Scientist: A phenylalanine flanked by arginines marks this site on our target, bacterial dihydrofolate reductase.

The target sequence is MISIIAAMDEKRGIGKNNDLLFRIPEDFERMRRLTKGHPLVMGRKTFESIGRVLPERTSIVVTHDPAKVSSVSFFTPEVQIVSSLGEGIEKAKQSPGGDEIFVFGGGEIFREAIEGGVVDRLYLTKVEGDWGANTFFPDYSQFKKVIHEEAGTEGEYKFRFIDLERGE

The starting minibinder, 75 residues long, is MTVLERFEKFLIEEGYSTDLSKYDSDELYDIFGGFFLKHKDNLTLKDRYTLLFVASQEMENEEVFHRLWDFIMNN

Computed backbone of the complex, before any changes:
């Protein structure tokens, strides 16, 4: 099973200037609970913003320039580097917990995964408002089956956790 | 040096394991909080969020994590 986990605003905004729009403690905790024990597939910039391999999760980094990852990585001595999303998914299937694979971003990796038709489930955090993004999550209108939904608030954030599956 | 490179250096200098899975959430609170107190004058807002993200991924006790969040963000 291939899942995406992402947080977005009302305009599908996910980031601004290579930085996150939102930092919500409840969202960080939910991300840990969902992904722990499963492999993560992500782009180089997303990996660099995390800055380490997360515990109990195989980190698979998609890049055309593997030398840049190995030369700038600190605190992350063991990361798996691949040249394509397809290669990353195949590597993730062979990893601990590879029965569910999490595509972790950024925007280009999300777009490629959804347009490639490989994604089975979305774990979304939808934050109310327009937070001024310049990087966006792709159209996901084909994911119509709501599996779970709950509302939350944290400081100035009003948000919903929404789990979606493809509605065919 | 990134904040995580400074954090790793702190762990080594203070004699902590860099394998944080060895610690429970109360011990992690003291470790992350201790680093923060020592370095806070040289931490950006983004550095504080980076530390808290890493803490969230190590700390299974969510009540303790929220206390750490409040401590780091309000001091």
């Amino acid at each position: 099973m291939i899942s995406i986990i992402a947080a977005m605003d009302e305009k599908r905004g996910i980031g601004k200037n290579n930085d996150l729009l939102f930092r919500i403690p409840e969202d960080f905790e939910r991300m840990r609970r969902l992904t722990k024990g499963h492999p993560l597939v992500m782009g180089r910039k997303t990996f660099e913003s995390i800055g380490r391999v997360l515990p109990e999760r195989t980190s698979i980094v998609v890049t055309h320039d593997p030398a840049k990852v190995s030369s700038v990585s600190f605190f992350t001595p063991e990361v798996q580097i691949v040249s394509s999303l397809g290669e990353g998914i195949e590597k993730a299937k062979q990893s601990p917990g590879g029965d569910e694979i999490f595509v972790f971003g950024g925007g280009e990796i999300f777009r490629e995964a959804i347009e490639g038709g490989v994604v089975d489930r979305l774990y979304l955090t939808k934050v109310e408002g327009d937070w001024g993004a310049n990087t966006f999550f792709p159209d996901y209108s084909q994911f119509k089956k709501v599996i779970h939904e709950e509302a939350g608030t944290e400081g100035e954030y009003k948000f919903r956790f929404i789990d979606l599956e493809r509605g065919e | 040096m990134t904040v995580l490179e400074r954090f790793e250096k702190f762990l080594i200098e203070e004699g902590y394991s860099t394998d944080l899975s060895k610690y429970d959430s109360d011990e992690l609170y003291d470790i992350f909080g201790g680093f923060f107190l020592k370095h806070k004058d040289n931490l950006t807002l983004k550095d504080r969020y980076t530390l808290l993200f890493v803490a969230s991924q190590e700390m299974e006790n969510e009540e303790v994590f929220h206390r750490l969040w409040d401590f780091i963000m309000n001091n």

How do they meet?

Colleague: Binder helices 3 and 4 surround that phenylalanine, target F28, while helix 1 lies against target G51 and F74. Every structure is computed, and each effect on binding comes from a calculated interface score rather than an experiment.

Scientist: The first round combines E5M, Y49D, E60Q and W69M in the binder. What happens?

Colleague: It is predicted to destabilize the complex greatly, and the start is kept. Originally, Y49 and W69 lean on target R23, W69 also covers target P25 and F28, E5 touches target F74, and E60 pairs with target K36. The variant cannot be placed reliably, and no single substitution can be blamed.

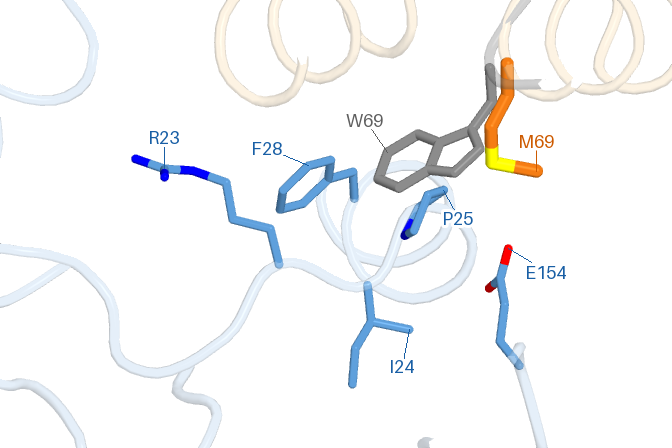
W69M is shown near target R23, P25 and F28, with the old side chain gray, the new one orange and target residues blue. Throughout, dashed lines are the polar contacts of just the one model drawn; the description keeps to bonds found in a majority of the models.

Scientist: What about L4T, F53I, Q57D and E62N?

Colleague: That set is far inferior by the score, again without a dependable structure. In the start, F53 fills a hydrophobic patch of target F28, M31, I50 and L54, while Q57 hydrogen-bonds to target R57 and the F28 backbone. Disturbing both may be costly.

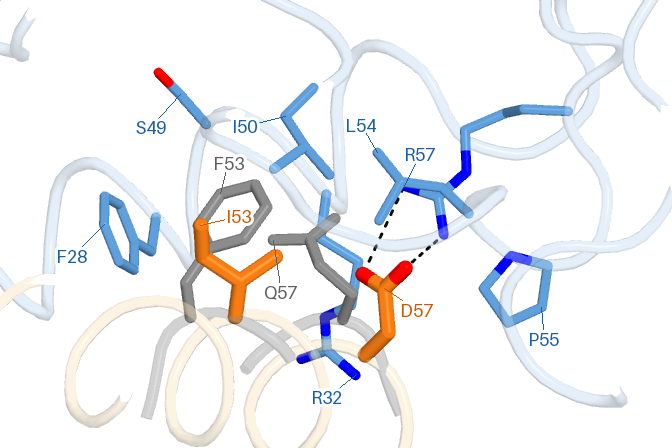
Q57D and F53I are shown with target F28, R32, I50, L54 and R57.

Scientist: And Q57W alone, in helix 3?

Colleague: The modelled interaction gets much weaker. Tryptophan reaches target P55 and F104 but loses the glutamine's hydrogen bonds, and binder F53 separates from target M31 and L54. The bulky ring probably disrupts both a polar anchor and its neighbour's packing.

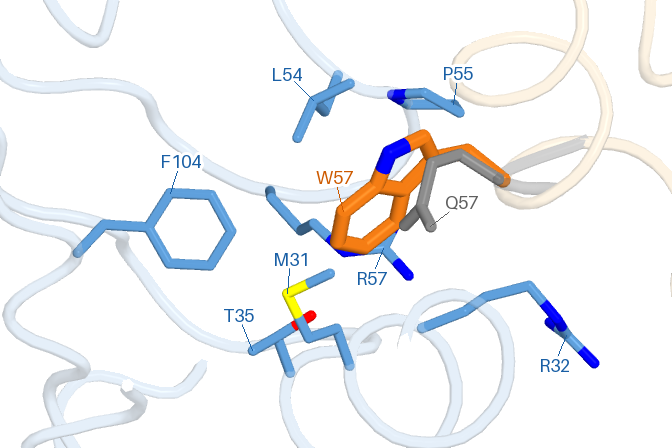
Q57W is shown among target M31, R32, L54, P55, R57 and F104.

Scientist: What does L4M do in helix 1?

Colleague: It is predicted to be tolerated, without benefit, so leucine stays. Either side chain rests against target G51, and the contacts that shift elsewhere bring no net gain.

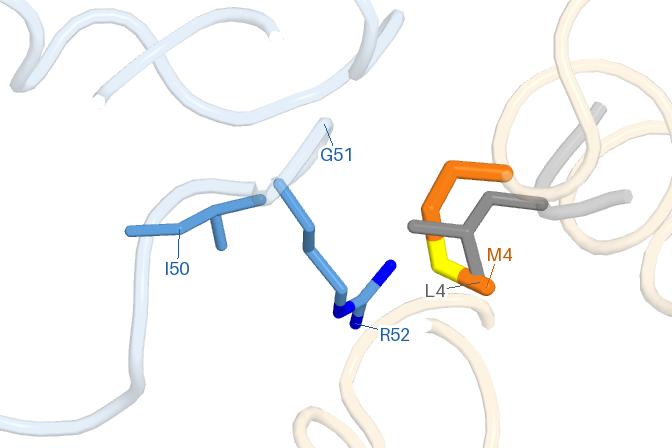
L4M is shown beside target I50, G51 and R52.

Scientist: How does H66R fare in helix 4?

Colleague: The modelled interaction is essentially unchanged, and histidine stays. Arginine replaces a hydrogen bond to target E29 with salt bridges to target E29 and E154. These look favorable, so the contacts don't explain the tie.

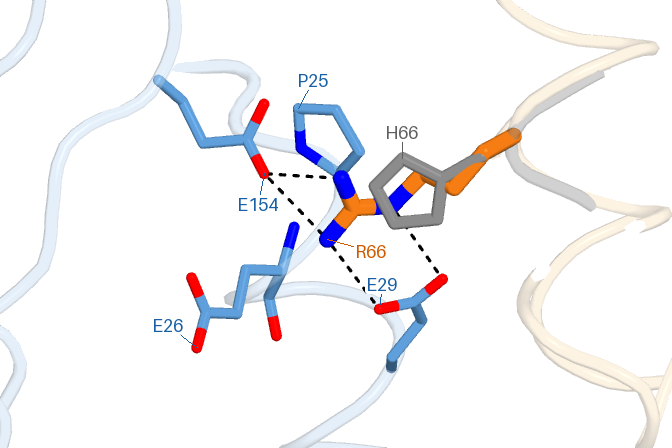
H66R is shown with target P25, E26, E29 and E154.

Scientist: And F53Y in helix 3?

Colleague: It is predicted to be damaging. The ring still meets target F28, M31, I50 and L54, but its added hydroxyl may pay a price for leaving water for such nonpolar surroundings.

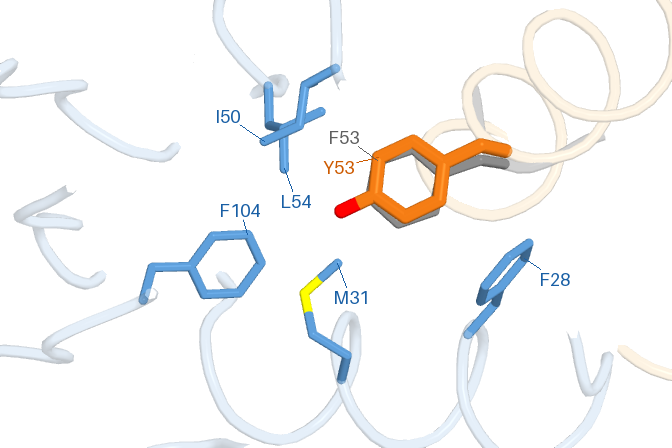
F53Y is shown among target F28, M31, I50 and L54.

Scientist: What about S56F, a turn further along?

Colleague: It is predicted to destabilize the complex severely. Serine sits against target F28, with its backbone hydrogen-bonded to target R32. The variant has no trustworthy placement, so lack of room for a ring is only a plausible explanation.

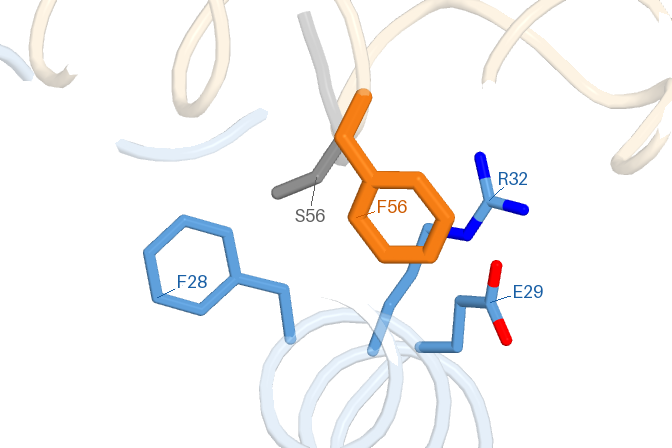
S56F is shown near target F28, E29 and R32.

Scientist: What follows from E62S in helix 4?

Colleague: The modelled interaction gets stronger, making this the best design so far. Glutamate forms salt bridges with target R32 and R33 but also crowds the negative target E29. Serine gives up those bridges and hydrogen-bonds to E29, suggesting that relief from repulsion outweighs the lost attraction.

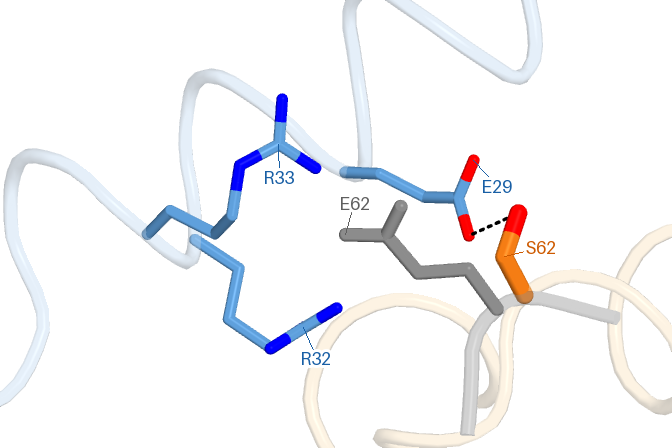
E62S is shown with target E29, R32 and R33.

Scientist: On that design, what do L20I, Y49D, E58L and F65Y do?

Colleague: Together they are predicted to be highly damaging. L58 cannot keep the salt bridge to target R52, binder V54 also leaves that arginine, and binder W69 leaves target R23. D49 and Y65 retain their predecessors' partners, and I20 gains target F75. The individual effects cannot be separated.

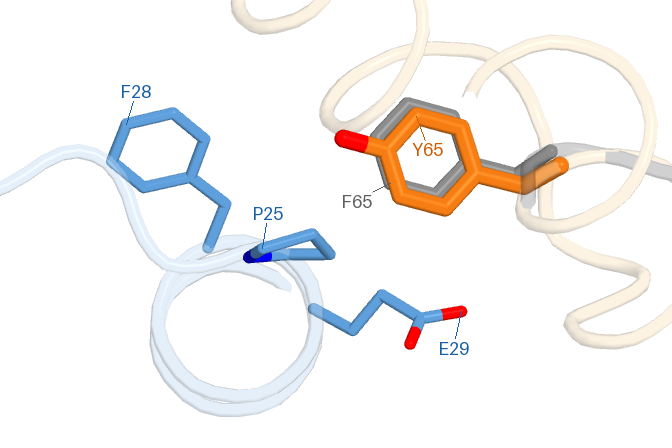
F65Y is shown beside target P25, F28 and E29.

Scientist: And L4M, now with S62 present?

Colleague: It is level by the score and is not kept. Position 4 holds target G51 but loses target R52, which binder loop residues T18 and L20 now contact, perhaps in compensation.

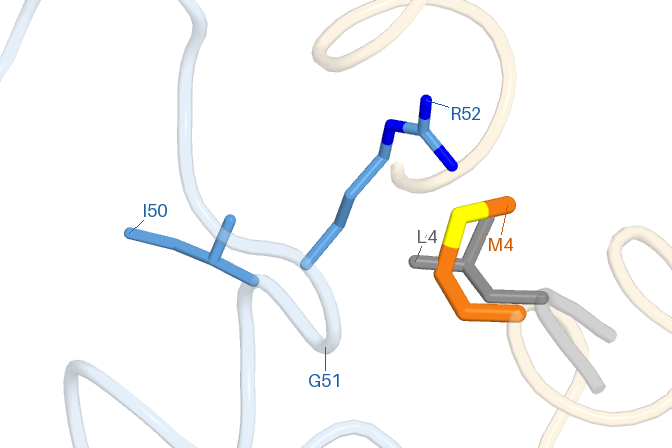
L4M is shown near target I50, G51 and R52.

Scientist: How about K46H, T50L, S62K and W69E?

Colleague: The modelled interaction becomes far weaker. E69 loses the tryptophan's contacts with target R23 and F28 and brings negative charge near target E154, while K62 lacks serine's hydrogen bond to target E29. Either could contribute. H46 moves from target D19 to R23, and L50 only grazes the surface.

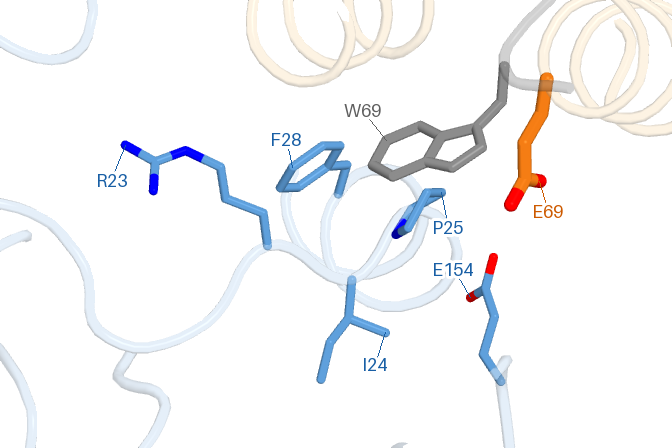
W69E is shown with target R23, P25, F28 and E154.

Scientist: What does F53I do by itself?

Colleague: It is inferior by the score. Isoleucine keeps target F28 but no longer reaches target M31, I50 or L54. Taken with tyrosine, this suggests that the patch needs both reach and a nonpolar tip.

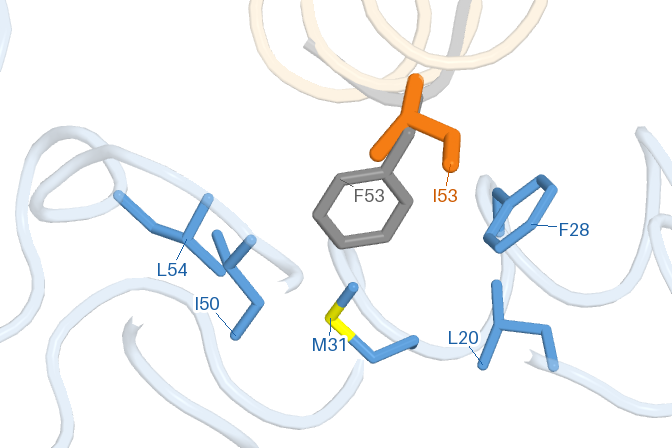
F53I is shown among target F28, M31, I50 and L54.

Scientist: And S21R, in a binder loop?

Colleague: It is predicted to be tolerated but no better, so serine remains. Serine has no steady partner, whereas arginine touches target E56 without forming a salt bridge. That contact apparently adds little.

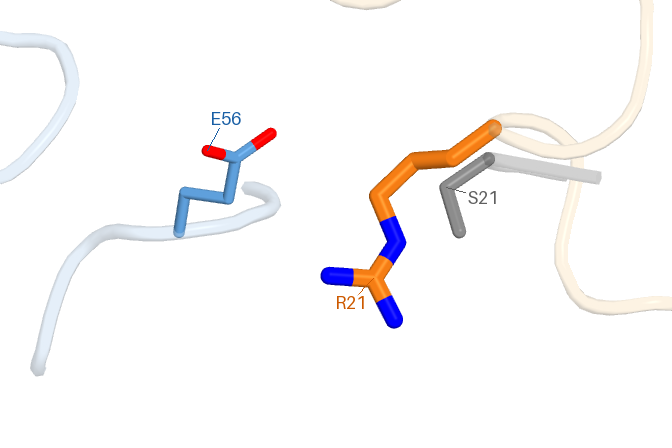
S21R is shown beside target E56.

Scientist: What comes of E8D, E58S, E60D and H66R?

Colleague: They are predicted to stabilize the complex, and all enter the best design so far. In helix 1, D8 trades target F74 for a salt bridge to target R52, which position 58 releases. Loop residue D60 pairs with target R32 as well as K36, and R66 with target E29 and E154. Better charge pairing is a likely reason, though this round isolates no substitution, and H66R alone was neutral earlier.

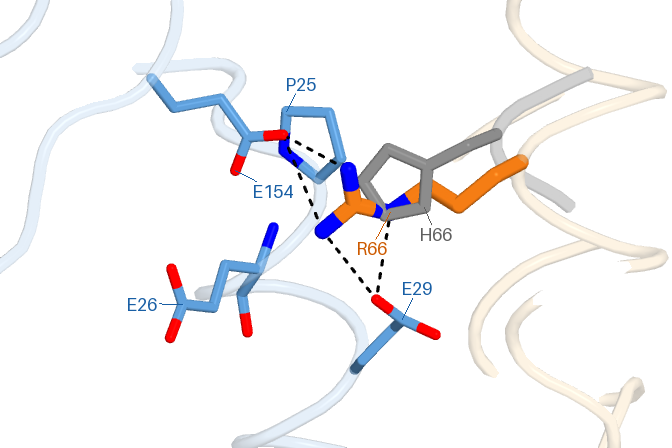
H66R is shown near target P25, E26, E29 and E154.

Scientist: What does L4M do in this background?

Colleague: Here it is predicted to be advantageous, and it is carried forward. Methionine touches target R52 as well as G51. Binder F53 gains target F104, and binder Q57 hydrogen-bonds to the backbone of target R32. Since L4M was neutral before, the rearranged partners around R52 may be what lets the longer side chain help.

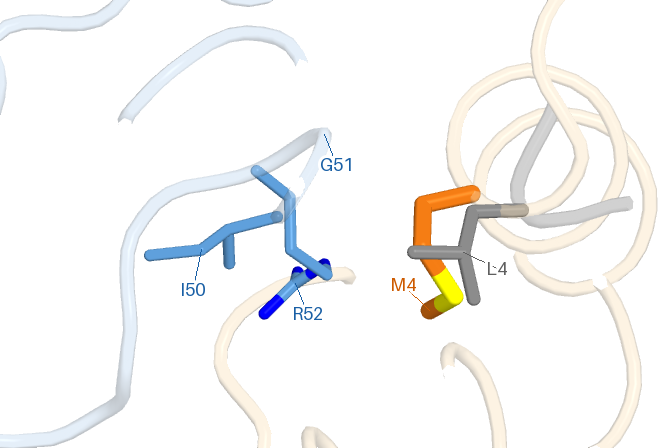
L4M is shown with target I50, G51 and R52.

Scientist: And D8K, V54F, D60A and F65W?

Colleague: That combination is far inferior by the score. K8 loses the salt bridge to target R52, and A60 those to target R32 and K36. F54 shifts from target R52 to P55, while W65 adds target F28. Removing acidic partners from this basic surface plausibly hurts, though the larger rings may share the blame.

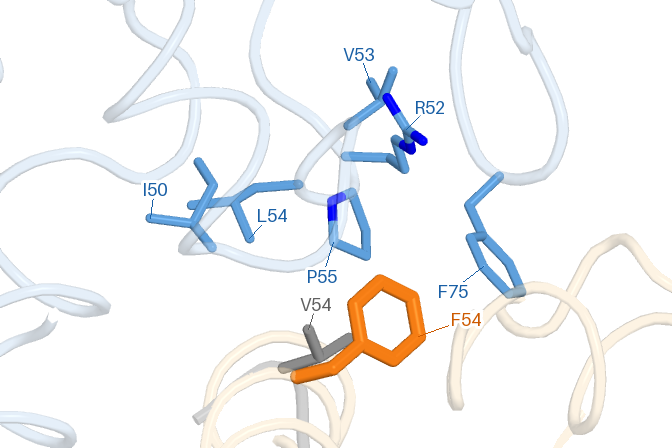
V54F is shown near target I50, R52, L54, P55 and F75.

Scientist: What about S58E, restoring the glutamate in helix 3?

Colleague: It is predicted to destabilize the complex, so serine stays. Both touch target P55, but glutamate does not recover its bridge to target R52. Target R32 also loses its salt bridge with binder D60 and its backbone hydrogen bond with binder Q57. In this background, a small residue seems to let the neighbours settle.

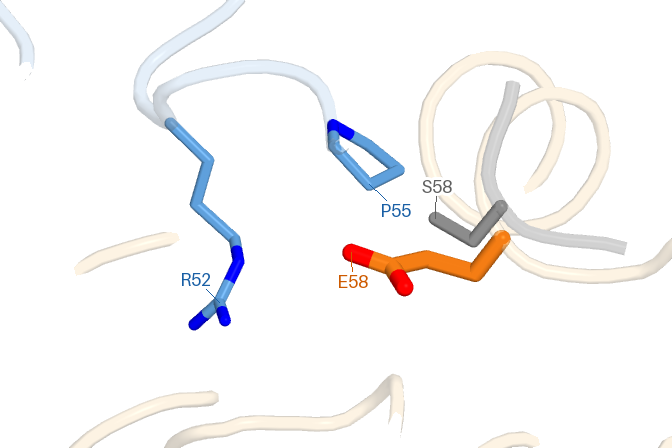
S58E is shown beside target R52 and P55.

Scientist: And K46V, earlier in that helix?

Colleague: The modelled interaction hardly changes, and lysine is retained. Lysine rests on target D19, whereas valine only brushes target D19 and R23, so that contact appears dispensable.

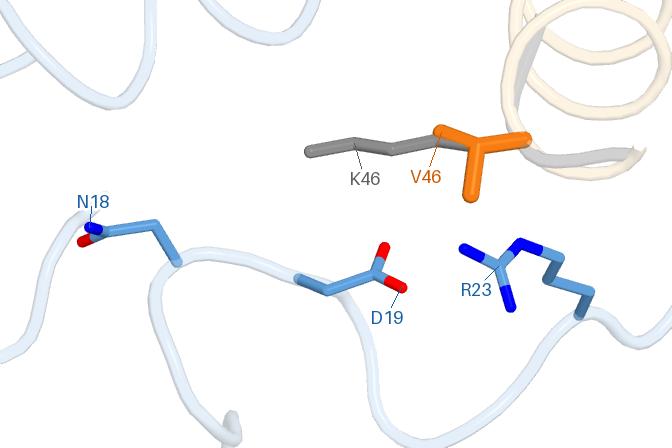
K46V is shown with target N18, D19 and R23.

Scientist: Which design is best overall?

Colleague: The one carrying L4M, E8D, E58S, E60D, E62S and H66R. It is far superior to the start by the score, and its interface is predicted with confidence.

Its sequence is MTVMERFDKFLIEEGYSTDLSKYDSDELYDIFGGFFLKHKDNLTLKDRYTLLFVASQSMDNSEVFRRLWDFIMNN

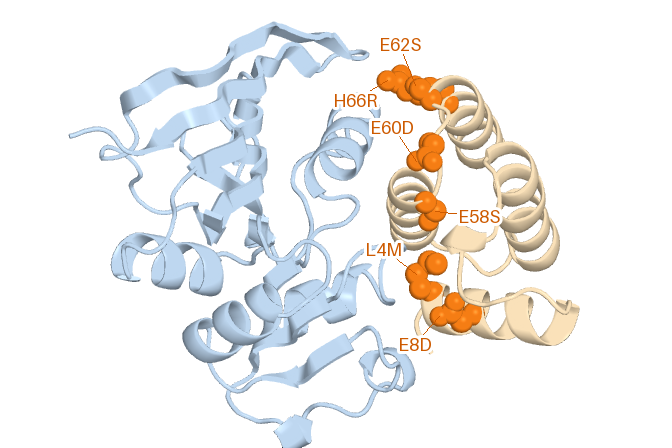
The final complex is shown with the target pale blue, the binder pale orange and side chains that differ from the start as orange spheres.

Scientist: So what does this target want from a binder?

Colleague: The predictions favor a helix 3 core with phenylalanine at 53 in the hydrophobic patch around target F28, glutamine at 57 for hydrogen bonds, and small residues at 56 and 58. Binder Y49, F65 and W69 provide aromatic cover from target R23 to E29, although they were changed only in groups.

Around that core, the predictions favor matched charges: aspartate at 8 facing target R52, aspartate at 60 facing target R32 and K36, and arginine at 66 facing target E29 and E154, all adopted together. A small, neutral hydrogen-bonding residue suits 62, and methionine suits 4 once those partners are in place. They argue against bulky rings at 56 or 57, a shorter or hydroxyl-bearing side chain at 53, and an acid beside target E29.